Researcher: The target is interleukin-4 from Cercocebus atys: HNCHIALREIIETLNSLTEQKTLCTKLTITDILAASKNTTEKETFCRAATVLRQFYSHHEKDTRCLGASAQQFHRHKQLIRFLKRLDRNLWGLAGLNSCPVKEASQSTLEDFLERLKTIMREKYSKCSS

The starting minibinder is: GLNVSPEELKELSREAIKDYAAVLDAQAGSPHAKRIALALDVVSSVLDELIEGDARGGVSEEELRRLASEYEQAEKDFEAVMEEIRQ

In silico complex, binder last:
Amino acid sequence: HNCHIALREIIETLNSLTEQKTLCTKLTITDILAASKNTTEKETFCRAATVLRQFYSHHEKDTRCLGASAQQFHRHKQLIRFLKRLDRNLWGLAGLNSCPVKEASQSTLEDFLERLKTIMREKYSKCSS
Amino acid sequence: GLNVSPEELKELSREAIKDYAAVLDAQAGSPHAKRIALALDVVSSVLDELIEGDARGGVSEEELRRLASEYEQAEKDFEAVMEEIRQ
């Protein structure tokens, strides 16, 4: 029961995020999720949250993102809101205090969010049969 | 400093958002755009915190004073940029 509600909210947030075109979703991130094999479900949630937190911590005030136009300003503010919501929801599902340091690759935020959406949809389909 | 109610600060913030966004579009690509965007970010955040506070039964007087102070600083920063543009 709890699994369906939390994953549904995450998927809905990801759908909203991936529908919008913003300048800064093309920025490169350190992707600790993509490089990992044999990852537990809780480690997946924790690492995804960590990637998102690193992004908004570094770019929330990034004037390349905020200063391009009023439209891009508002889109970037919304991007940050949704990333913070995802971080909170994923961290809650993980139930961990920290994530172990693992191998990292580089992805754009855009590619990472699409991959995360695929992962969450798969977990939703397996949540409570 | 600025002595306002939460409702007055919301209205001031909404007006500032509209005004600063219009100037940001007019100054797109100029060296001033970054400073305008930062002021806009502050007033947008002030409004967001006031709205979120309503869901929790309102912001405290201490929070209101902080938010009003942040608004005042953003207004000063924006006016400084506007003065530079006029010169």

Modeller: All structures and binding outcomes here are computed estimates, untested by experiment.

Researcher: Binder Leu24, in helix 1, rests against target Gly67 and Ser69. Does the L24F mutant bind less well than the starting design?

Modeller: No, it is predicted to bind about as well, so the starting design remains the parent. The binder adopts a different pose, in which Phe24 finds no lasting contact with the target.

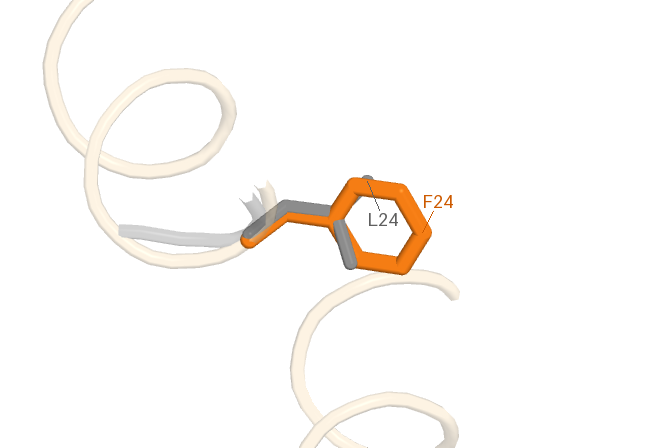
L24F with the old binder overlaid on the new pose, the old side chain gray and the new orange; target residues, blue in close-ups, are too distant to appear. Dashes in these pictures mark polar contacts in a single prediction; the discussion ignores those that don't recur across predictions.

Researcher: Binder Ala33, in helix 2, grazes target Gly67. How does A33V alter recognition?

Modeller: Predicted recognition worsens sharply, and the binder has no reliable placement. A branched side chain may not fit so near the target loop.

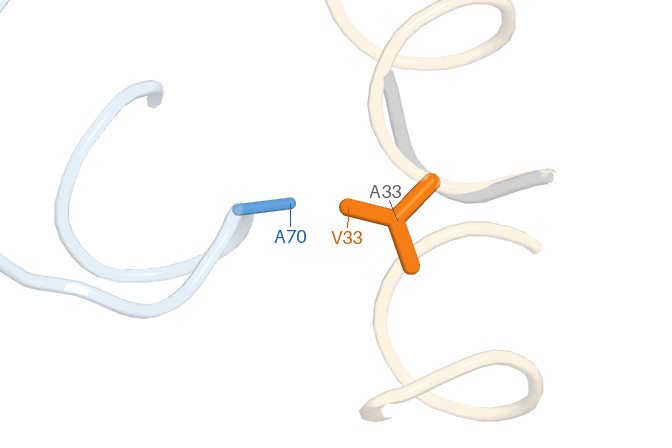
A33V and target Ala70, with the old binder overlaid on the new pose.

Researcher: I'm deciding whether to order S13A with A39I. Neither binder Ser13, in helix 1, nor Ala39, in helix 2, keeps contact with the target. Is binding better or worse?

Modeller: Better; predicted binding improves, and this mutant becomes the parent. Neither new residue engages the target, but binder Ser44 gains a hydrogen bond to target Arg81, while binder Leu24 leaves target Gly67. The replacements may steady the helices, though their effects cannot be separated.

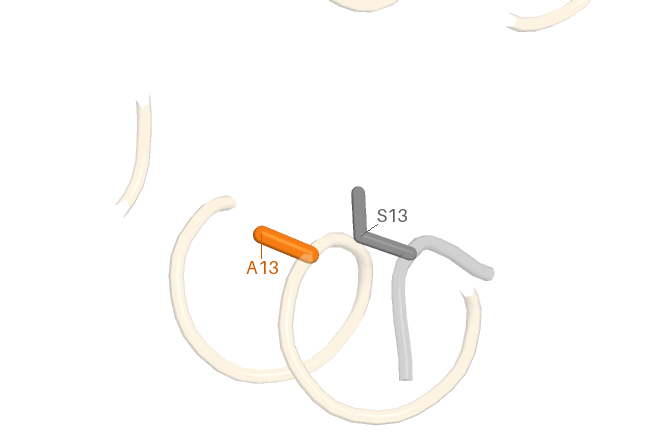
S13A, with no target residue close enough to draw.

Researcher: Binder Val81, in helix 3, has no regular target partner. Does V81I bind less well than the parent?

Modeller: Yes, less well in the prediction. Ile81 also stays off the target. Binder Leu24 regains target Gly67, but binder Asp41 loses target Phe73, perhaps because the extra bulk shifts the helices.

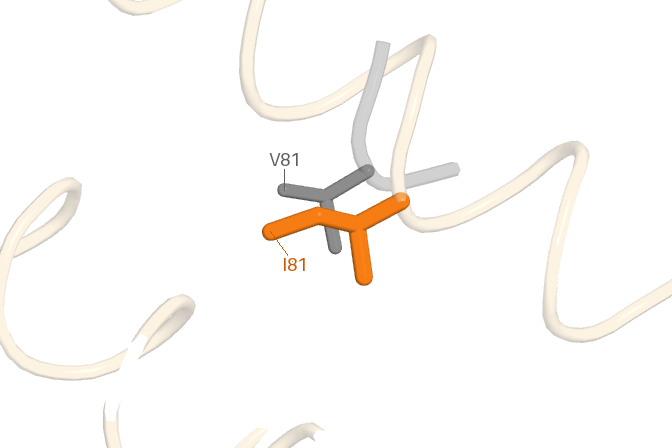
V81I, with no target residue nearby.

Researcher: In helix 2, binder Ser44 touches target Phe73 and hydrogen-bonds to Arg81, while binder Ser45 hydrogen-bonds to target Lys77. How do S44D and S45W together alter recognition?

Modeller: Modelled recognition becomes far worse, with no trustworthy arrangement of the complex. Adding charge and bulk where two small hydroxyls meet the target helix may spoil the fit, but either replacement could be responsible.

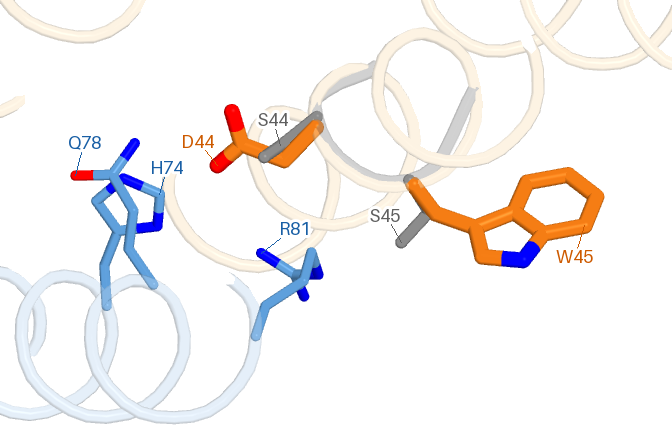
S44D and S45W with target His74, Gln78 and Arg81, the old binder overlaid on the new pose.

Researcher: Binder Ala21, in helix 1, lightly brushes target Ala70 and His74. If I order A21S, should I expect better or worse binding?

Modeller: Much worse; predicted binding drops and the docking becomes uncertain. The hydroxyl might be shielded from water without finding a hydrogen-bond partner.

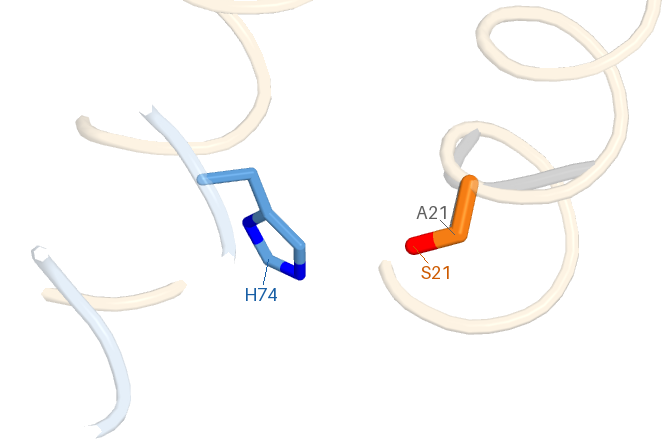
A21S and target His74, with the old binder overlaid on the new pose.

Researcher: Binder Leu24 touches target Ser69, and binder Ser44 meets target Phe73 and Arg81. Does L24S with S44T bind less well than the parent?

Modeller: Yes, it is expected to bind far less well, and no dependable complex emerges. Serine removes nonpolar surface beside the target loop, while threonine adds a branch beside the target helix. Either could hurt.

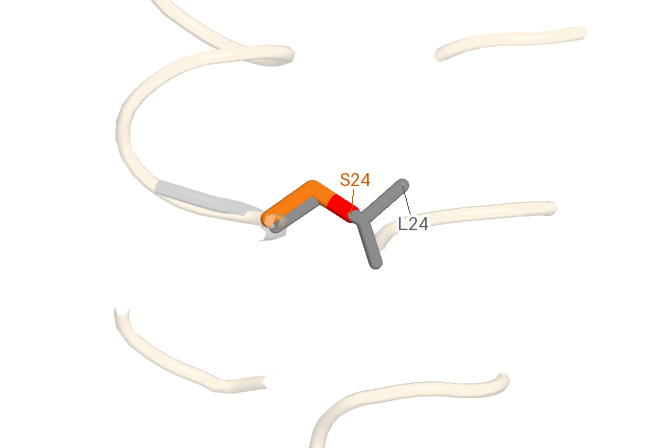
L24S, with the old binder overlaid on the new pose and no target residue in range.

Researcher: Binder Ala28, in a loop, just reaches target Ala68. How does A28W alter recognition?

Modeller: Predicted recognition worsens greatly, leaving the binder's position unresolved. There may be too little room for an indole ring where the two loops meet.

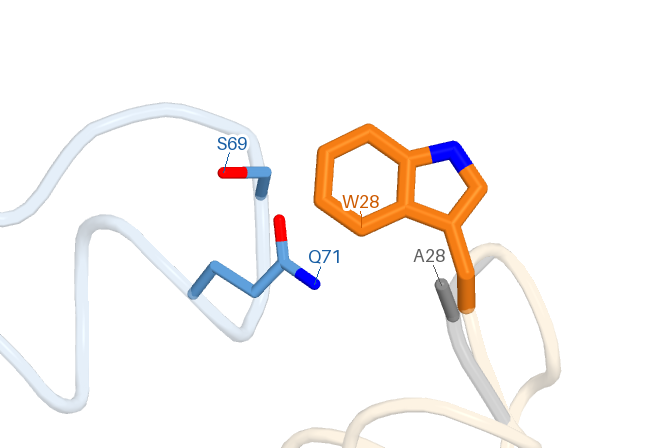
A28W with target Ser69 and Gln71, the old binder overlaid on the new pose.

Researcher: Binder Asp41, in helix 2, forms salt bridges with target Lys61 and Lys77 and touches Phe73. I'm considering ordering D41W. Does it bind better or worse?

Modeller: Far better by prediction, and it becomes the parent. Trp41 lies against target Glu60, Lys61, Leu66, Phe73, Lys77 and Ile80. Covering this nonpolar patch, including the lysines' hydrocarbon stems, probably outweighs the lost salt bridges. Target Lys77 also finds a new charged partner in binder Asp48, although binder Ser44 loses its hydrogen bond to target Arg81.

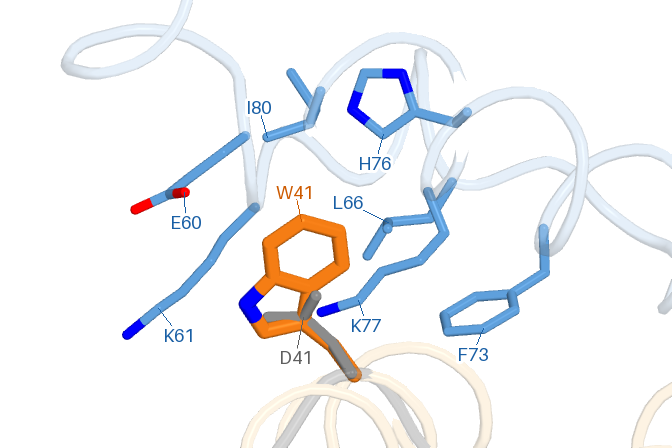
D41W with target Glu60, Lys61, Leu66, Phe73, His76, Lys77 and Ile80.

Researcher: Binder Ala22, in helix 1, makes no sustained target contact. Does A22K bind less well than this parent?

Modeller: No, predicted binding is about the same, and the parent stays. Lys22 does not engage the target either. A salt bridge appears between binder Glu52 and target Arg88, without evident benefit.

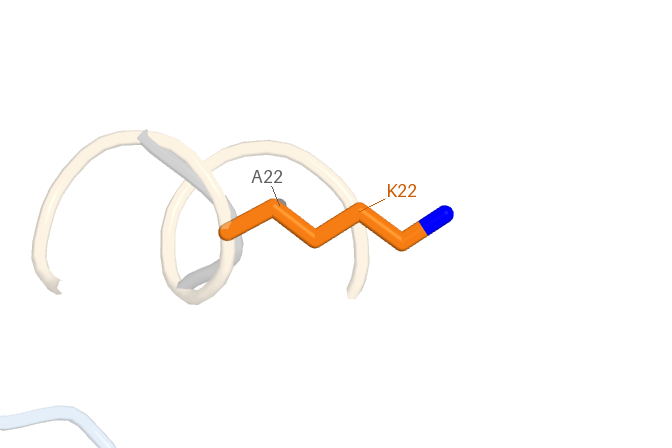
A22K, with no target residue near enough to show.

Researcher: In helix 2, binder Leu38 leans on target Thr63, and binder Ser45 hydrogen-bonds to target Lys77. How does L38A with S45Q alter recognition?

Modeller: Computed recognition is far worse. Ala38 only skims target Leu66, while Gln45 keeps the hydrogen bond. Binder Leu24 gains contact with target Ala68, and binder Ser44 a hydrogen bond to target Lys77. Lost leucine packing is a plausible cause, but the longer glutamine may contribute.

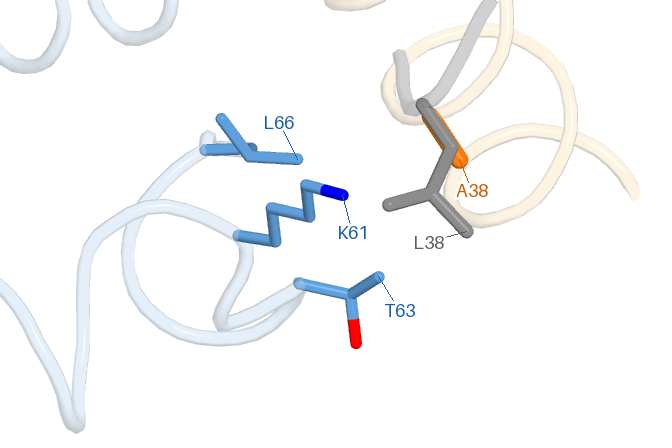
L38A with target Lys61, Thr63 and Leu66.

Researcher: Binder Lys34, in helix 2, touches target Thr63, and binder Trp41 covers the patch around target Leu66, Phe73 and Ile80. Before I order K34E with W41V, is binding better or worse?

Modeller: Worse; predicted binding drops steeply. Glu34 still touches target Thr63, but Val41 reaches only Lys61 and Leu66. Binder Ser44 trades target Phe73 for a hydrogen bond to Arg81, and binder Ser45 loses its bond to target Lys77. Valine seems too small for the patch, though the charge reversal may also matter.

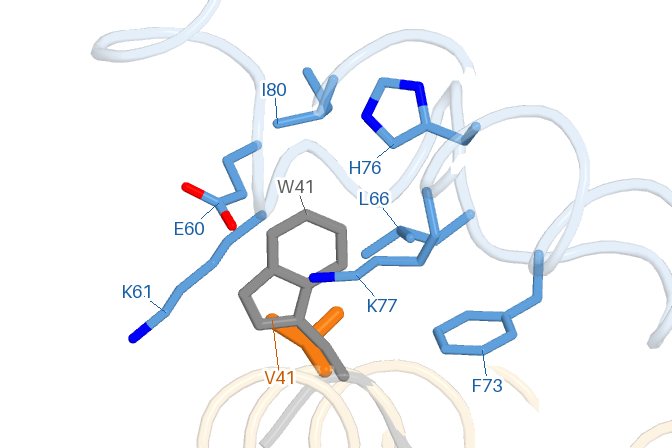
W41V with target Glu60, Lys61, Leu66, Phe73, His76, Lys77 and Ile80.

Researcher: Binder Trp41 spans that patch, and a turn away Ser44 sits against target Phe73 and Lys77. Does W41N with S44F bind less well than the parent?

Modeller: Yes, far less well in the prediction. Asn41 touches target Leu66 and Phe73 and hydrogen-bonds to Lys77, while Phe44 meets target Phe73, His74, Lys77 and Arg81. Binder Leu38 gains target Lys61, but binder Ser45 and Asp48 lose their polar links to target Lys77. A ring at 44 apparently cannot replace the one at 41, and may itself disturb those links.

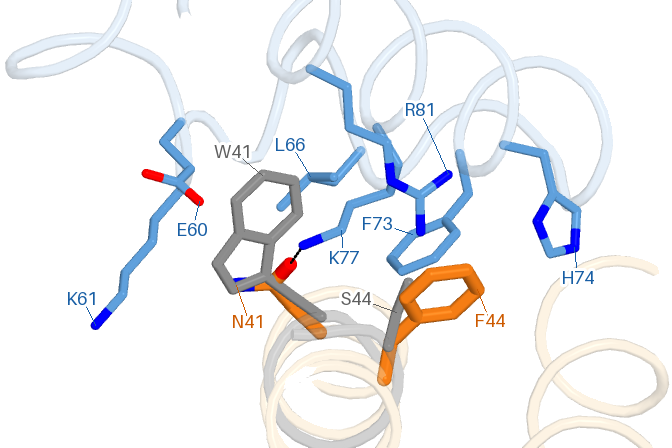
W41N and S44F with target Glu60, Lys61, Leu66, Phe73, His74, Lys77 and Arg81.

Researcher: Binder Trp41 reaches from target Glu60 across to Ile80. How does W41F alone alter recognition?

Modeller: Predicted recognition worsens. Phe41 keeps tryptophan's partners except target Ile80. Binder Leu38 gains target Lys61, while binder Ser44 loses target Lys77. The smaller ring probably covers the patch less completely.

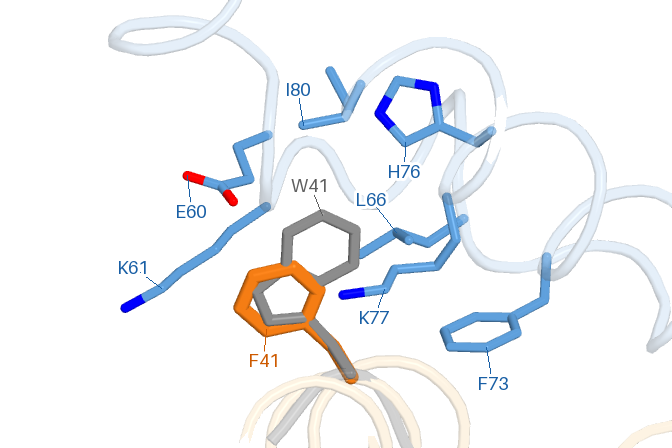
W41F with target Glu60, Lys61, Leu66, Phe73, His76, Lys77 and Ile80.

Researcher: In the current parent, binder Leu24 touches target Ser69. I'm weighing an order for L24F on this background. Is binding better or worse?

Modeller: Better; predicted binding improves, and the replacement is kept. Phe24 lies along target Gly67, Ala68, Ser69 and Ala70, whose small side chains probably let a flat ring approach the backbone. The same replacement makes little difference in the starting design, so its benefit appears to depend on the intervening changes, perhaps because they hold the pose.

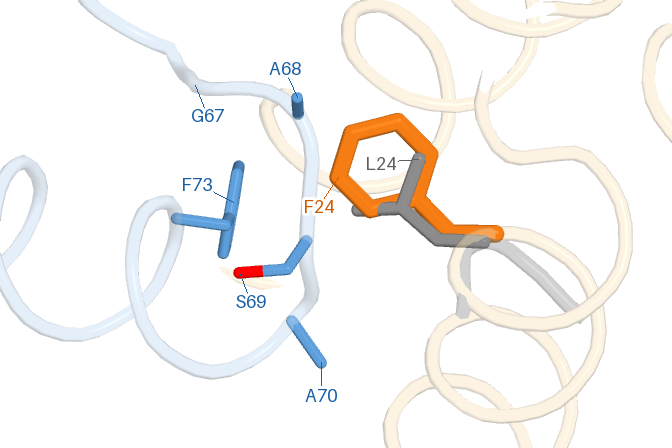
L24F with target Gly67, Ala68, Ser69, Ala70 and Phe73.

Researcher: Which design is best overall?

Modeller: The mutant carrying S13A, L24F, A39I and D41W has a confidently modelled interface and is predicted to bind far better than the start: GLNVSPEELKELAREAIKDYAAVFDAQAGSPHAKRIALILWVVSSVLDELIEGDARGGVSEEELRRLASEYEQAEKDFEAVMEEIRQ

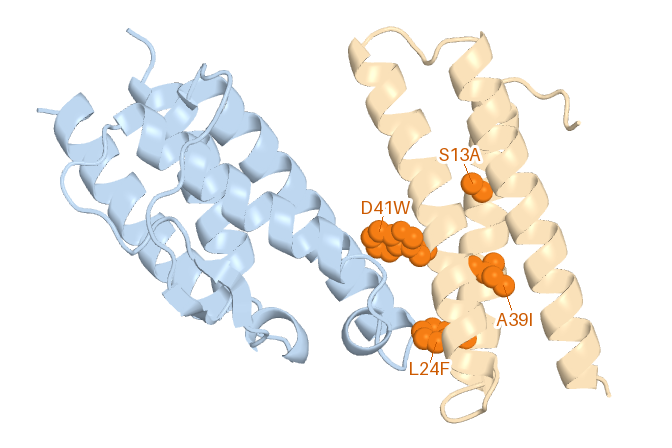
The final complex, with the target pale blue, the binder pale orange and side chains that differ from the start as orange spheres.

Researcher: What does this target want from a binder?

Modeller: The predictions favor a broad aromatic side chain at binder position 41, tryptophan over phenylalanine, covering target Leu66, Phe73 and Ile80. With the other retained replacements present, they favor phenylalanine at 24 along target Gly67 to Ala70. Beside it, binder Asp25 hydrogen-bonds to the backbone of target Ala70.

Helix 2 supplies the rest. Binder Lys34, Ala37, Leu38 and Leu40 offer hydrocarbon surface to target Thr63, Leu66 and Phe73. Small serines at binder 44 and 45 sit by target Lys77, and acidic binder Asp48 pairs with target Lys77 and Arg81.

The predictions favor keeping binder Val81 and the alanines at 21, 28 and 33, where the larger residues tried fare much worse despite alanine's slight contact. They also discourage enlarging the two serines or shrinking Leu24 and Leu38 of the starting binder, though that evidence comes only from paired replacements.